Target, a DoxX family protein from Pseudomonadota: MRTDGLNRLDQHLWLLLRLTLAGLLAAHGWARLLGGGVVPFGEWLQTQGLPAGFYLAAAVTAYEIIATVLYALGKWVWPLTLGFVGIYSTGLLMVHAPFGWFVVGAGRNGMEYSVLLIVTLCCVGYRAYVAGKQRDGQF

Starting design, a 66-residue minibinder: DPEYDDDPSPEDLAILESAFDSFIPAIAKSYDDADKKAGSGELLKIGAEPVHFFKQVKDAVLAAAQ

This is the structural model for those sequences.
């Protein structure tokens, strides 16, 4: 049994990070939905060669709004991480890569934030994967 | 929740259901507003029947989340 205060602090810091990620991602989904951005996003996806762009735009927006609830609650964190990484890696390559690295200051709309986001999602997701394996006895 | 409990409580399921119930009318309104601006009705046909589709997604996710 681990009972030291540092172990408890570590658990709360990971919870804080997970909740922060869920909130940031949900904000993107709600901002797009309430700002009238879903249809233009779908149109843009179709110009990129994705013929189901309107369905995809709605699905991405739904994922950001709904999957983040499960993510915040600590449910299905690992498989949901795979979906988030897929979405934001696609966004990294299609949207941010043409602008270079820097989001602000030395650049504009670059990859910098997306890389940090993907890395932190992977950290939270992998920790959830390991915790699940230990619970199931596979480690 | 340091242990990542995979079994949702009734309270967790209510929160998830509430998120769907907020999302479904909002996505439907978003497509309806865009279609009215375009004046054709084609976005609703092309972009899906969002209420029906996402109600089925809601039911599947809530069942899977148990």
């Amino acid at each position: 049994m681990r009972t030291d205060g540092l172990n408890r602090l570590d658990q709360h810091l990971w919870l804080l990070l997970r909740l922060t990620l869920a909130g940031l991602l949900a904000a993107h989904g709600w901002a797009r939905l309430l700002g009238g951005g879903v249809v233009p996003f779908g149109e843009w996806l179709q110009t990129q060669g994705l013929p189901a762009g309107f369905y995809l735009a709605a699905a991405v927006t739904a994922y950001e709004i709904i999957a983040t609830v499960l993510y915040a609650l600590g449910k299905w964190v690992w498989p949901l991480t795979l979906g988030f990484v897929g979405i934001y890696s696609t966004g990294l390559l299609m949207v941010h890569a043409p602008f270079g690295w820097f989001v602000v200051g030395a650049g504009r709309n670059g990859m910098e934030y997306s890389v940090l986001l993907i890395v932190t999602l992977c950290c939270v997701g992998y920790r959830a994967y390991v915790a699940g394996k230990q619970r199931d006895g596979q480690f | 929740d340091p242990e990542y409990d995979d079994d949702p409580s009734p309270e967790d399921l209510a929160i998830l259901e509430s998120a769907f119930d907020s999302f479904i009318p909002a996505i439907a309104k978003s497509y309806d507003d865009a279609d009215k601006k375009a004046g054709s009705g084609e976005l609703l046909k092309i972009g899906a029947e969002p209420v029906h589709f996402f109600k089925q997604v809601k039911d599947a996710v809530l069942a899977a989340a148990q």

The site was a largely helical, hydrophobic face of the target, running from L33, V39 and F54 past A62 and I66 to K75, W76 and R135. The binder covered it with two helices and an N-terminal loop. All structures and outcomes were computed, not measured, and reflect how a structure prediction model judged each variant's interface.

## Design 1

I15F+A34F+L43F+A64L made the modelled interaction far weaker than that of the starting design, which remained the current lead. Binder A34 and L43 had rested against target V39 and F54, while I15 and A64 only grazed the target. All the replacements added bulk, so crowding is possible, but the variant could not be placed reliably and no single change can be blamed.

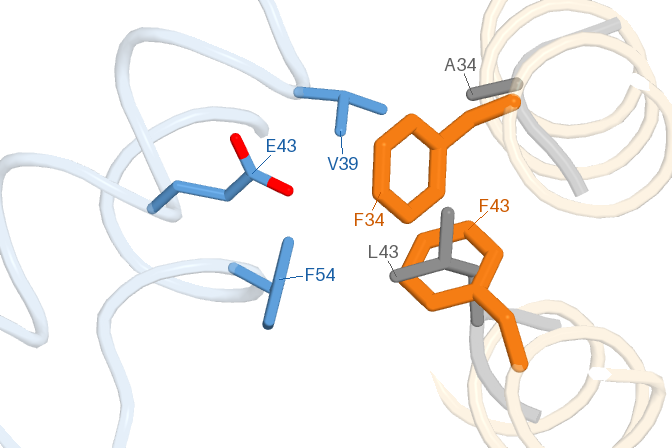
Binder L43F and A34F near target V39, E43 and F54, with old side chains in gray, new ones in orange and target residues in blue. Throughout, dashed lines are the polar contacts of just the one model drawn; the text follows the consensus of the predictions, so the two can differ.

## Design 2

D1S+E3Q+L16N+F23L was expected to hurt badly. In the binder's first helix, L16 had covered target V69 and L70, and F23 had sat among target L33, T61, A62 and I65. No dependable pose emerged. A polar asparagine and a smaller leucine plausibly suited this greasy surface poorly, though the loop changes were not tested separately.

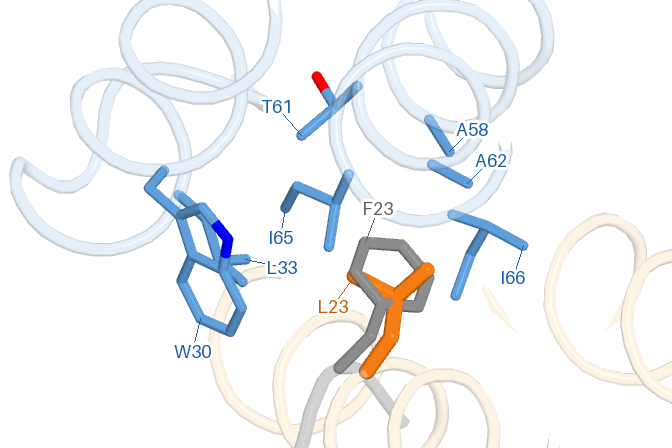
Binder F23L among target L33, T61, A62 and I65.

## Design 3

With A26W+S30M+Y31L+I46W, the modelled interaction became much weaker. Binder Y31 had contacted target V38, V39 and F54 and hydrogen-bonded to the F54 backbone, a bond that a leucine side chain cannot make. The tryptophans replaced smaller residues facing target L33 and F54 and may not have fitted, but the pose was too uncertain to tell.

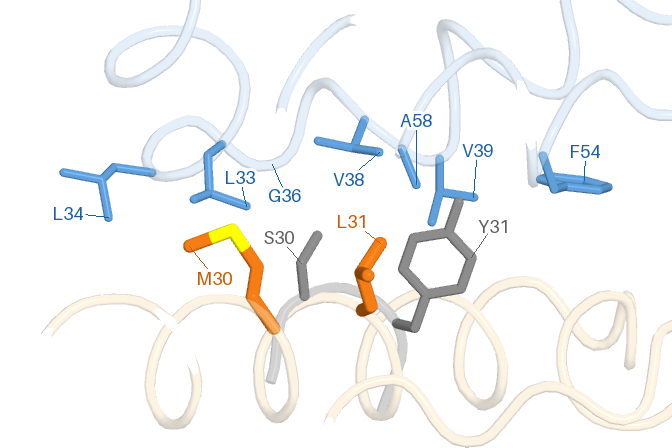
Binder Y31L and S30M, laid onto the earlier design's pose, near target L33, V38, V39 and F54.

## Design 4

I27L+S30E+Y31F+A64I strengthened the modelled interaction and became the current lead. In the first helix, binder S30 had only brushed the target. E30 lay against target G36, V38 and V39 and hydrogen-bonded to the backbone of G37, V38 and V39. A carboxylate is a good acceptor for backbone NH groups, which makes it a likely contributor, although the changes came together.

Binder L27 and F31 kept most of their hydrophobic partners, but neither retained target V38, and F31 gave up the tyrosine's hydrogen bond. Binder I64 made no lasting contact.

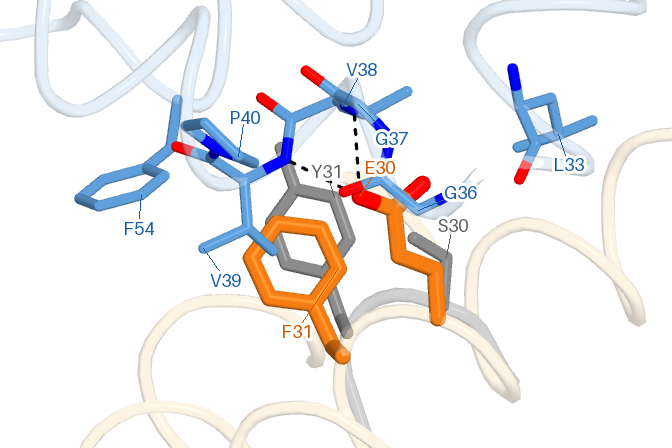
Binder S30E and Y31F beside target G36, G37, V38, V39 and F54.

## Design 5

F23W was expected to hurt. The binder's phenylalanine had reached target L33, T61, A62, I65 and I66. Tryptophan kept L33 and A62 and picked up A58 but lost the rest, suggesting that the larger ring could not settle as closely against the target helix.

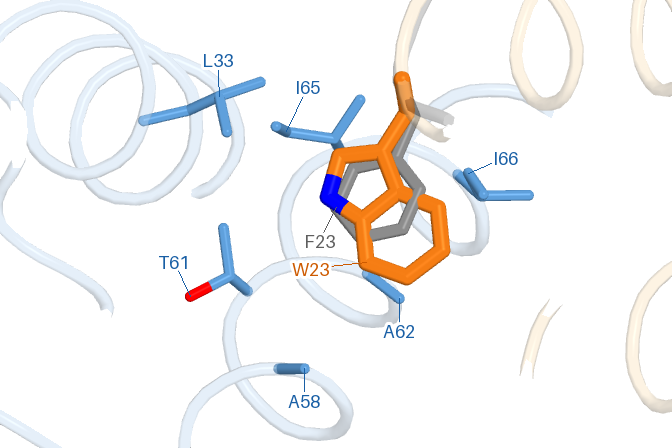
Binder F23W with target L33, A58, T61, A62, I65 and I66.

## Design 6

E30I left the modelled interaction far weaker. Isoleucine touched target L33 and G36, but the hydrogen bonds to the backbone of G37, V38 and V39 disappeared. Binder S22 and L27 also lost target W30 and L33, respectively. This single change supports the idea that the glutamate anchored the first helix through polar bonds that hydrophobic contact could not replace.

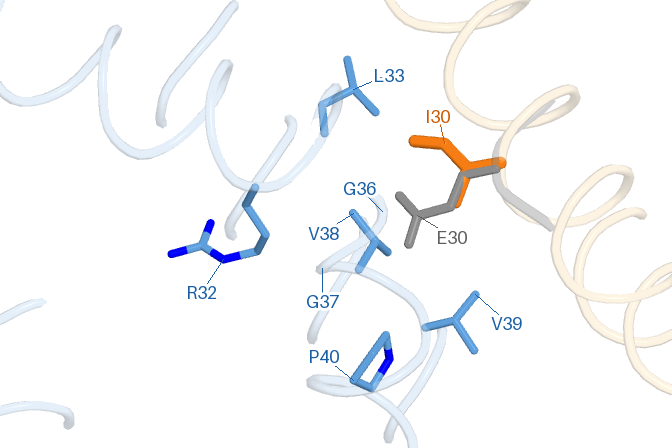
Binder E30I near target L33, G36, G37, V38 and V39.

## Design 7

F31W weakened the modelled interaction. Tryptophan preserved the contacts with target V39 and F54 and added V38, and the binder's loop gained hydrogen bonds. The contacts do not explain the decline, and they show that touching more of the target need not improve a prediction.

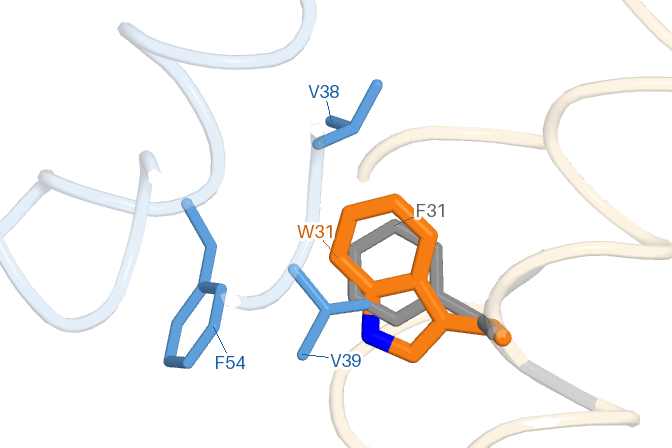
Binder F31W against target V38, V39 and F54.

## Design 8

The combination E3S+D6L+L16F+F31L was expected to hurt. In the binder's loop, L6 traded the salt bridge to target R135 for packing against K75 and R135 and a backbone hydrogen bond with W76, while S3 hardly engaged. In the first helix, F16 lost target V69 and L31 lost target V39. The losses may have outweighed the new contacts, but their shares cannot be separated.

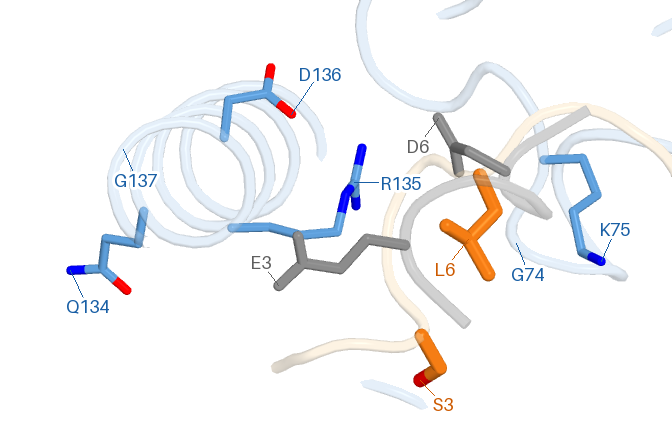
Binder D6L and E3S near target G74, K75 and R135.

## Design 9

D12S left the modelled interaction essentially unchanged and was not kept. Early in the binder's first helix, serine still met target L73 but gave up the aspartate's salt bridge to target K75. That charge pair apparently contributed little, as is common for exposed salt bridges.

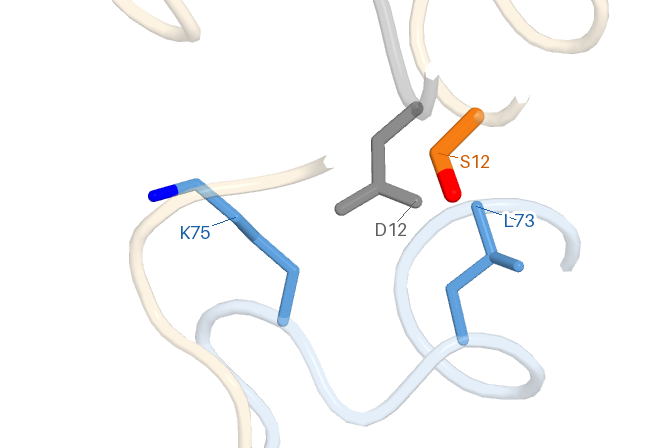
Binder D12S beside target L73 and K75.

## Design 10

D6E was expected neither to help nor to hurt, so the current lead kept D6. Despite having the same charge, the longer side chain lost the salt bridge to target R135 and only skimmed that residue and G74 to W76. This bridge also seemed dispensable.

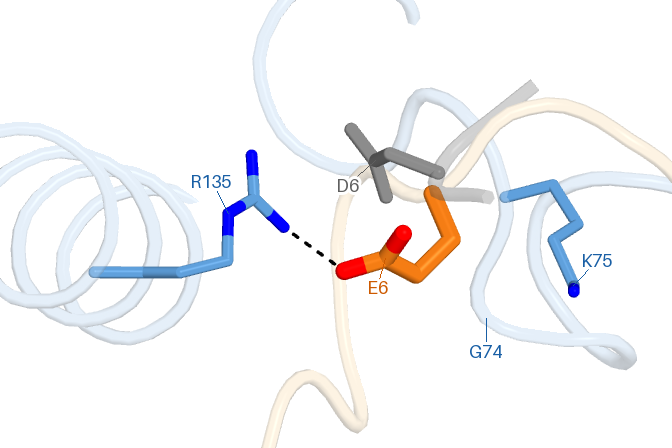
Binder D6E with target G74, K75 and R135.

## Design 11

After D7M, the modelled interaction stayed about level, and the change was dropped. The aspartate in the binder's loop had hydrogen-bonded to target W76, whereas methionine made only glancing contact with target K75. The bond was probably not a major support.

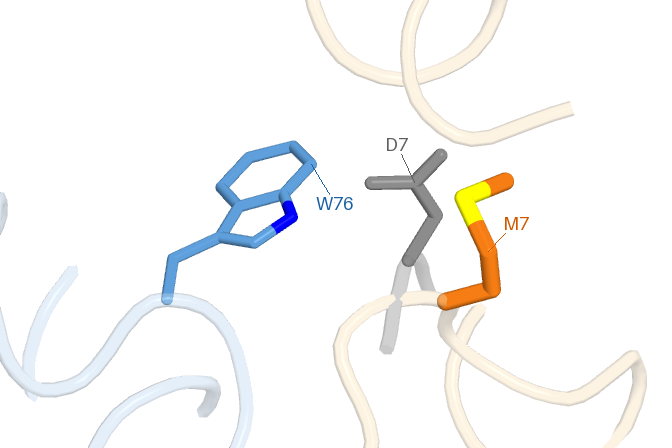
Binder D7M next to target W76.

## Design 12

A34Y gave a weaker modelled interaction. Like the alanine near the end of the binder's first helix, tyrosine rested on target V39, and it added a hydrogen bond to target E43. These contacts offer no clear cause, though a large ring may be costly to accommodate here.

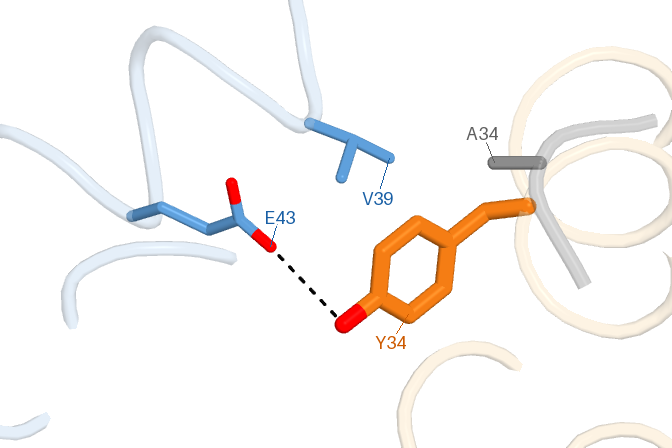
Binder A34Y with target V39 and E43.

## Design 13

F20M was expected to hurt severely. Both side chains contacted target I66, but with methionine other contacts along the first helix fell away: binder S22 lost target W30, F23 lost target T61, and L27 lost target A58. New loop contacts did not compensate. The rigid ring may have helped seat the whole helix.

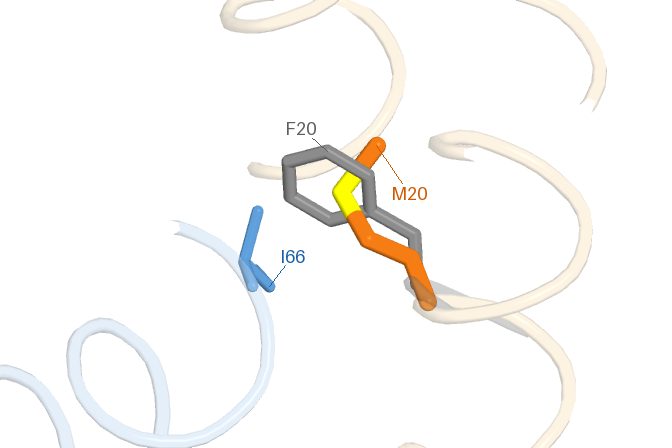
Binder F20M against target I66.

## Design 14

P8F made the modelled interaction stronger and was carried into the current lead. The proline in the binder's loop had touched target L70 and W76, and phenylalanine extended this to K75. Nearby, binder D6 gained packing and a hydrogen bond with target W76, and the D7 backbone bonded to target K75, although the first helix shed some contact. Either a larger hydrophobic side chain or release from proline's backbone constraint could have let the loop fit better.

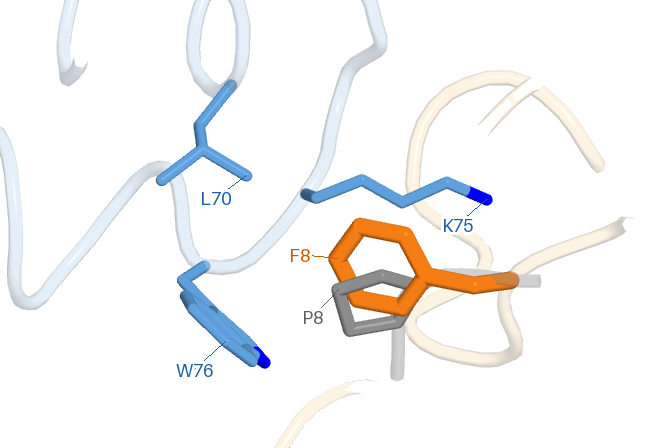
Binder P8F among target L70, K75 and W76.

## Design 15

P50E was expected to help, and this design became the current lead. In the binder's second helix, glutamate kept proline's contact with target Y55 and also reached A58. Binder I46 now leaned on target Y55 and binder E49 hydrogen-bonded to it, while binder F53 lost touch with it. E50 formed no salt bridge, so the benefit may have come from its aliphatic stem or from removing a proline from a helix.

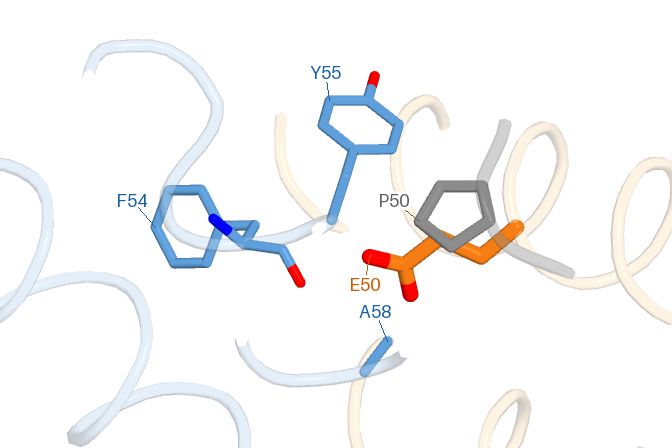
Binder P50E near target F54, Y55 and A58.

## Design 16

D7L+I15F+F20L+F31I sharply weakened the modelled interaction. Binder positions 7, 15 and 20 kept their target partners, K75, L73 and I66. However, I31 scarcely reached target V39, where F31 had covered V38, V39 and F54, and binder V61 and A65 came away from target W76. Losing the rings at 20 and 31 is a plausible cause, though this design isolated neither.

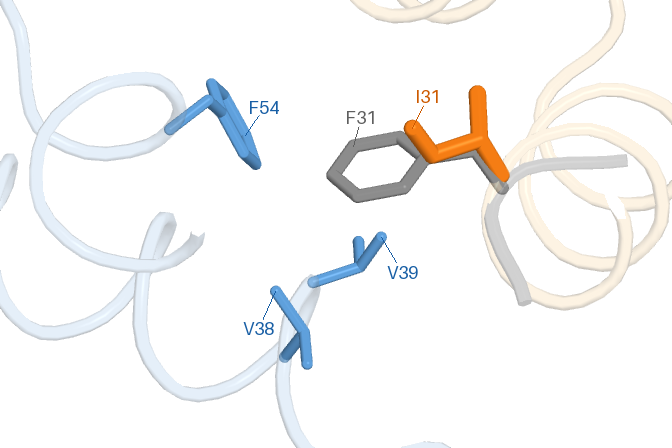
Binder F31I with target V38, V39 and F54.

## Design 17

E3Y made no appreciable difference to the modelled interaction and was not adopted. Near the binder's N-terminus, glutamate had formed salt bridges with target R18 and R127. Tyrosine instead lay against target Q11 and L15 and hydrogen-bonded to H12, with its backbone bonding to R18. The two arrangements seemed to be of similar value.

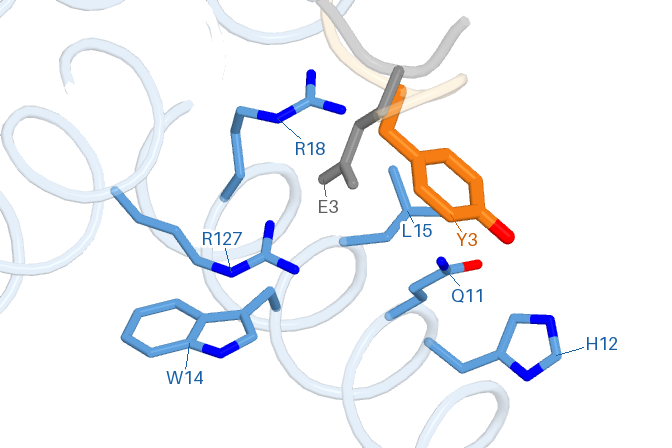
Binder E3Y near target Q11, H12, L15, R18 and R127.

## Design 18

F8L was expected to be roughly neutral, and the current lead retained F8. Leucine held on to target K75 and W76 but lost L70. An aromatic ring thus appeared unnecessary here, consistent with the earlier gain coming from hydrophobic bulk or from the removal of proline.

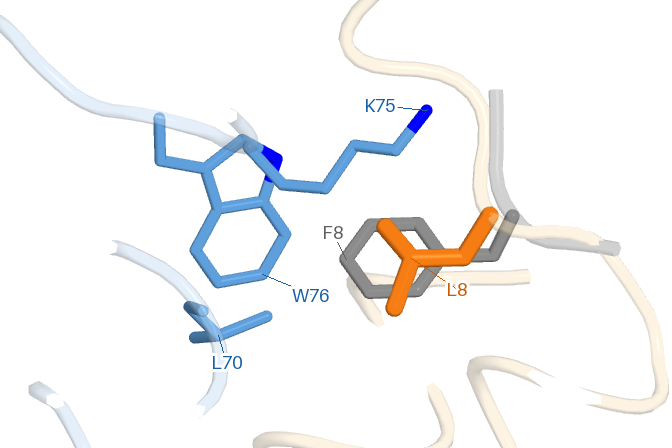
Binder F8L beside target L70, K75 and W76.

## The final design

Design 15 was the best overall, with a modelled interaction far stronger than at the start and a confidently predicted interface. It carried P8F+I27L+S30E+Y31F+P50E+A64I.

Final sequence: DPEYDDDFSPEDLAILESAFDSFIPALAKEFDDADKKAGSGELLKIGAEEVHFFKQVKDAVLAIAQ

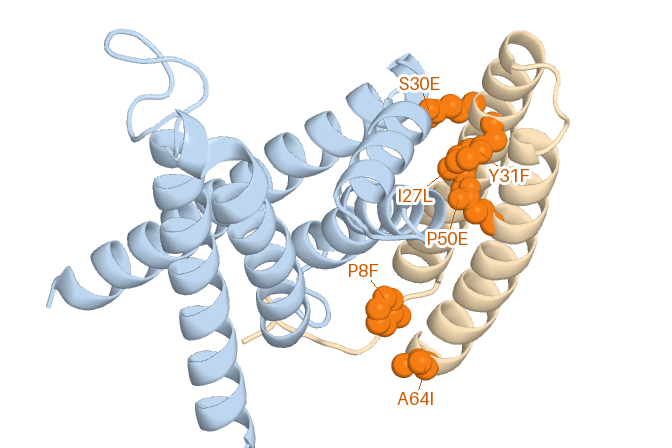
The whole final complex, with the target in pale blue, the binder in pale orange and side chains that differ from the start as orange spheres.

## What this target wants

The predictions favored a hydrophobic first helix with a polar anchor. That meant binder F20 on target I66, binder F23 among target L33, T61, A62 and I65, and binder E30 bonding to the target backbone from G37 to V39. Beside the anchor, they preferred phenylalanine at binder position 31, against target V38, V39 and F54, and a small alanine at 34.

They also favored replacing the prolines at binder positions 8 and 50: phenylalanine or leucine suited 8, by target K75 and W76, and glutamate suited 50, by target Y55 and A58. The acidic binder residues at 3, 6, 7 and 12 each tolerated the single replacement tried.

The clearest changes to avoid in the predictions were isoleucine at binder position 30 and methionine at 20, followed by tryptophan at 23 or 31 and tyrosine at 34. Leucine at 20, 23 or 31 and isoleucine at 31 appeared only in designs predicted to be weaker, though always alongside other changes.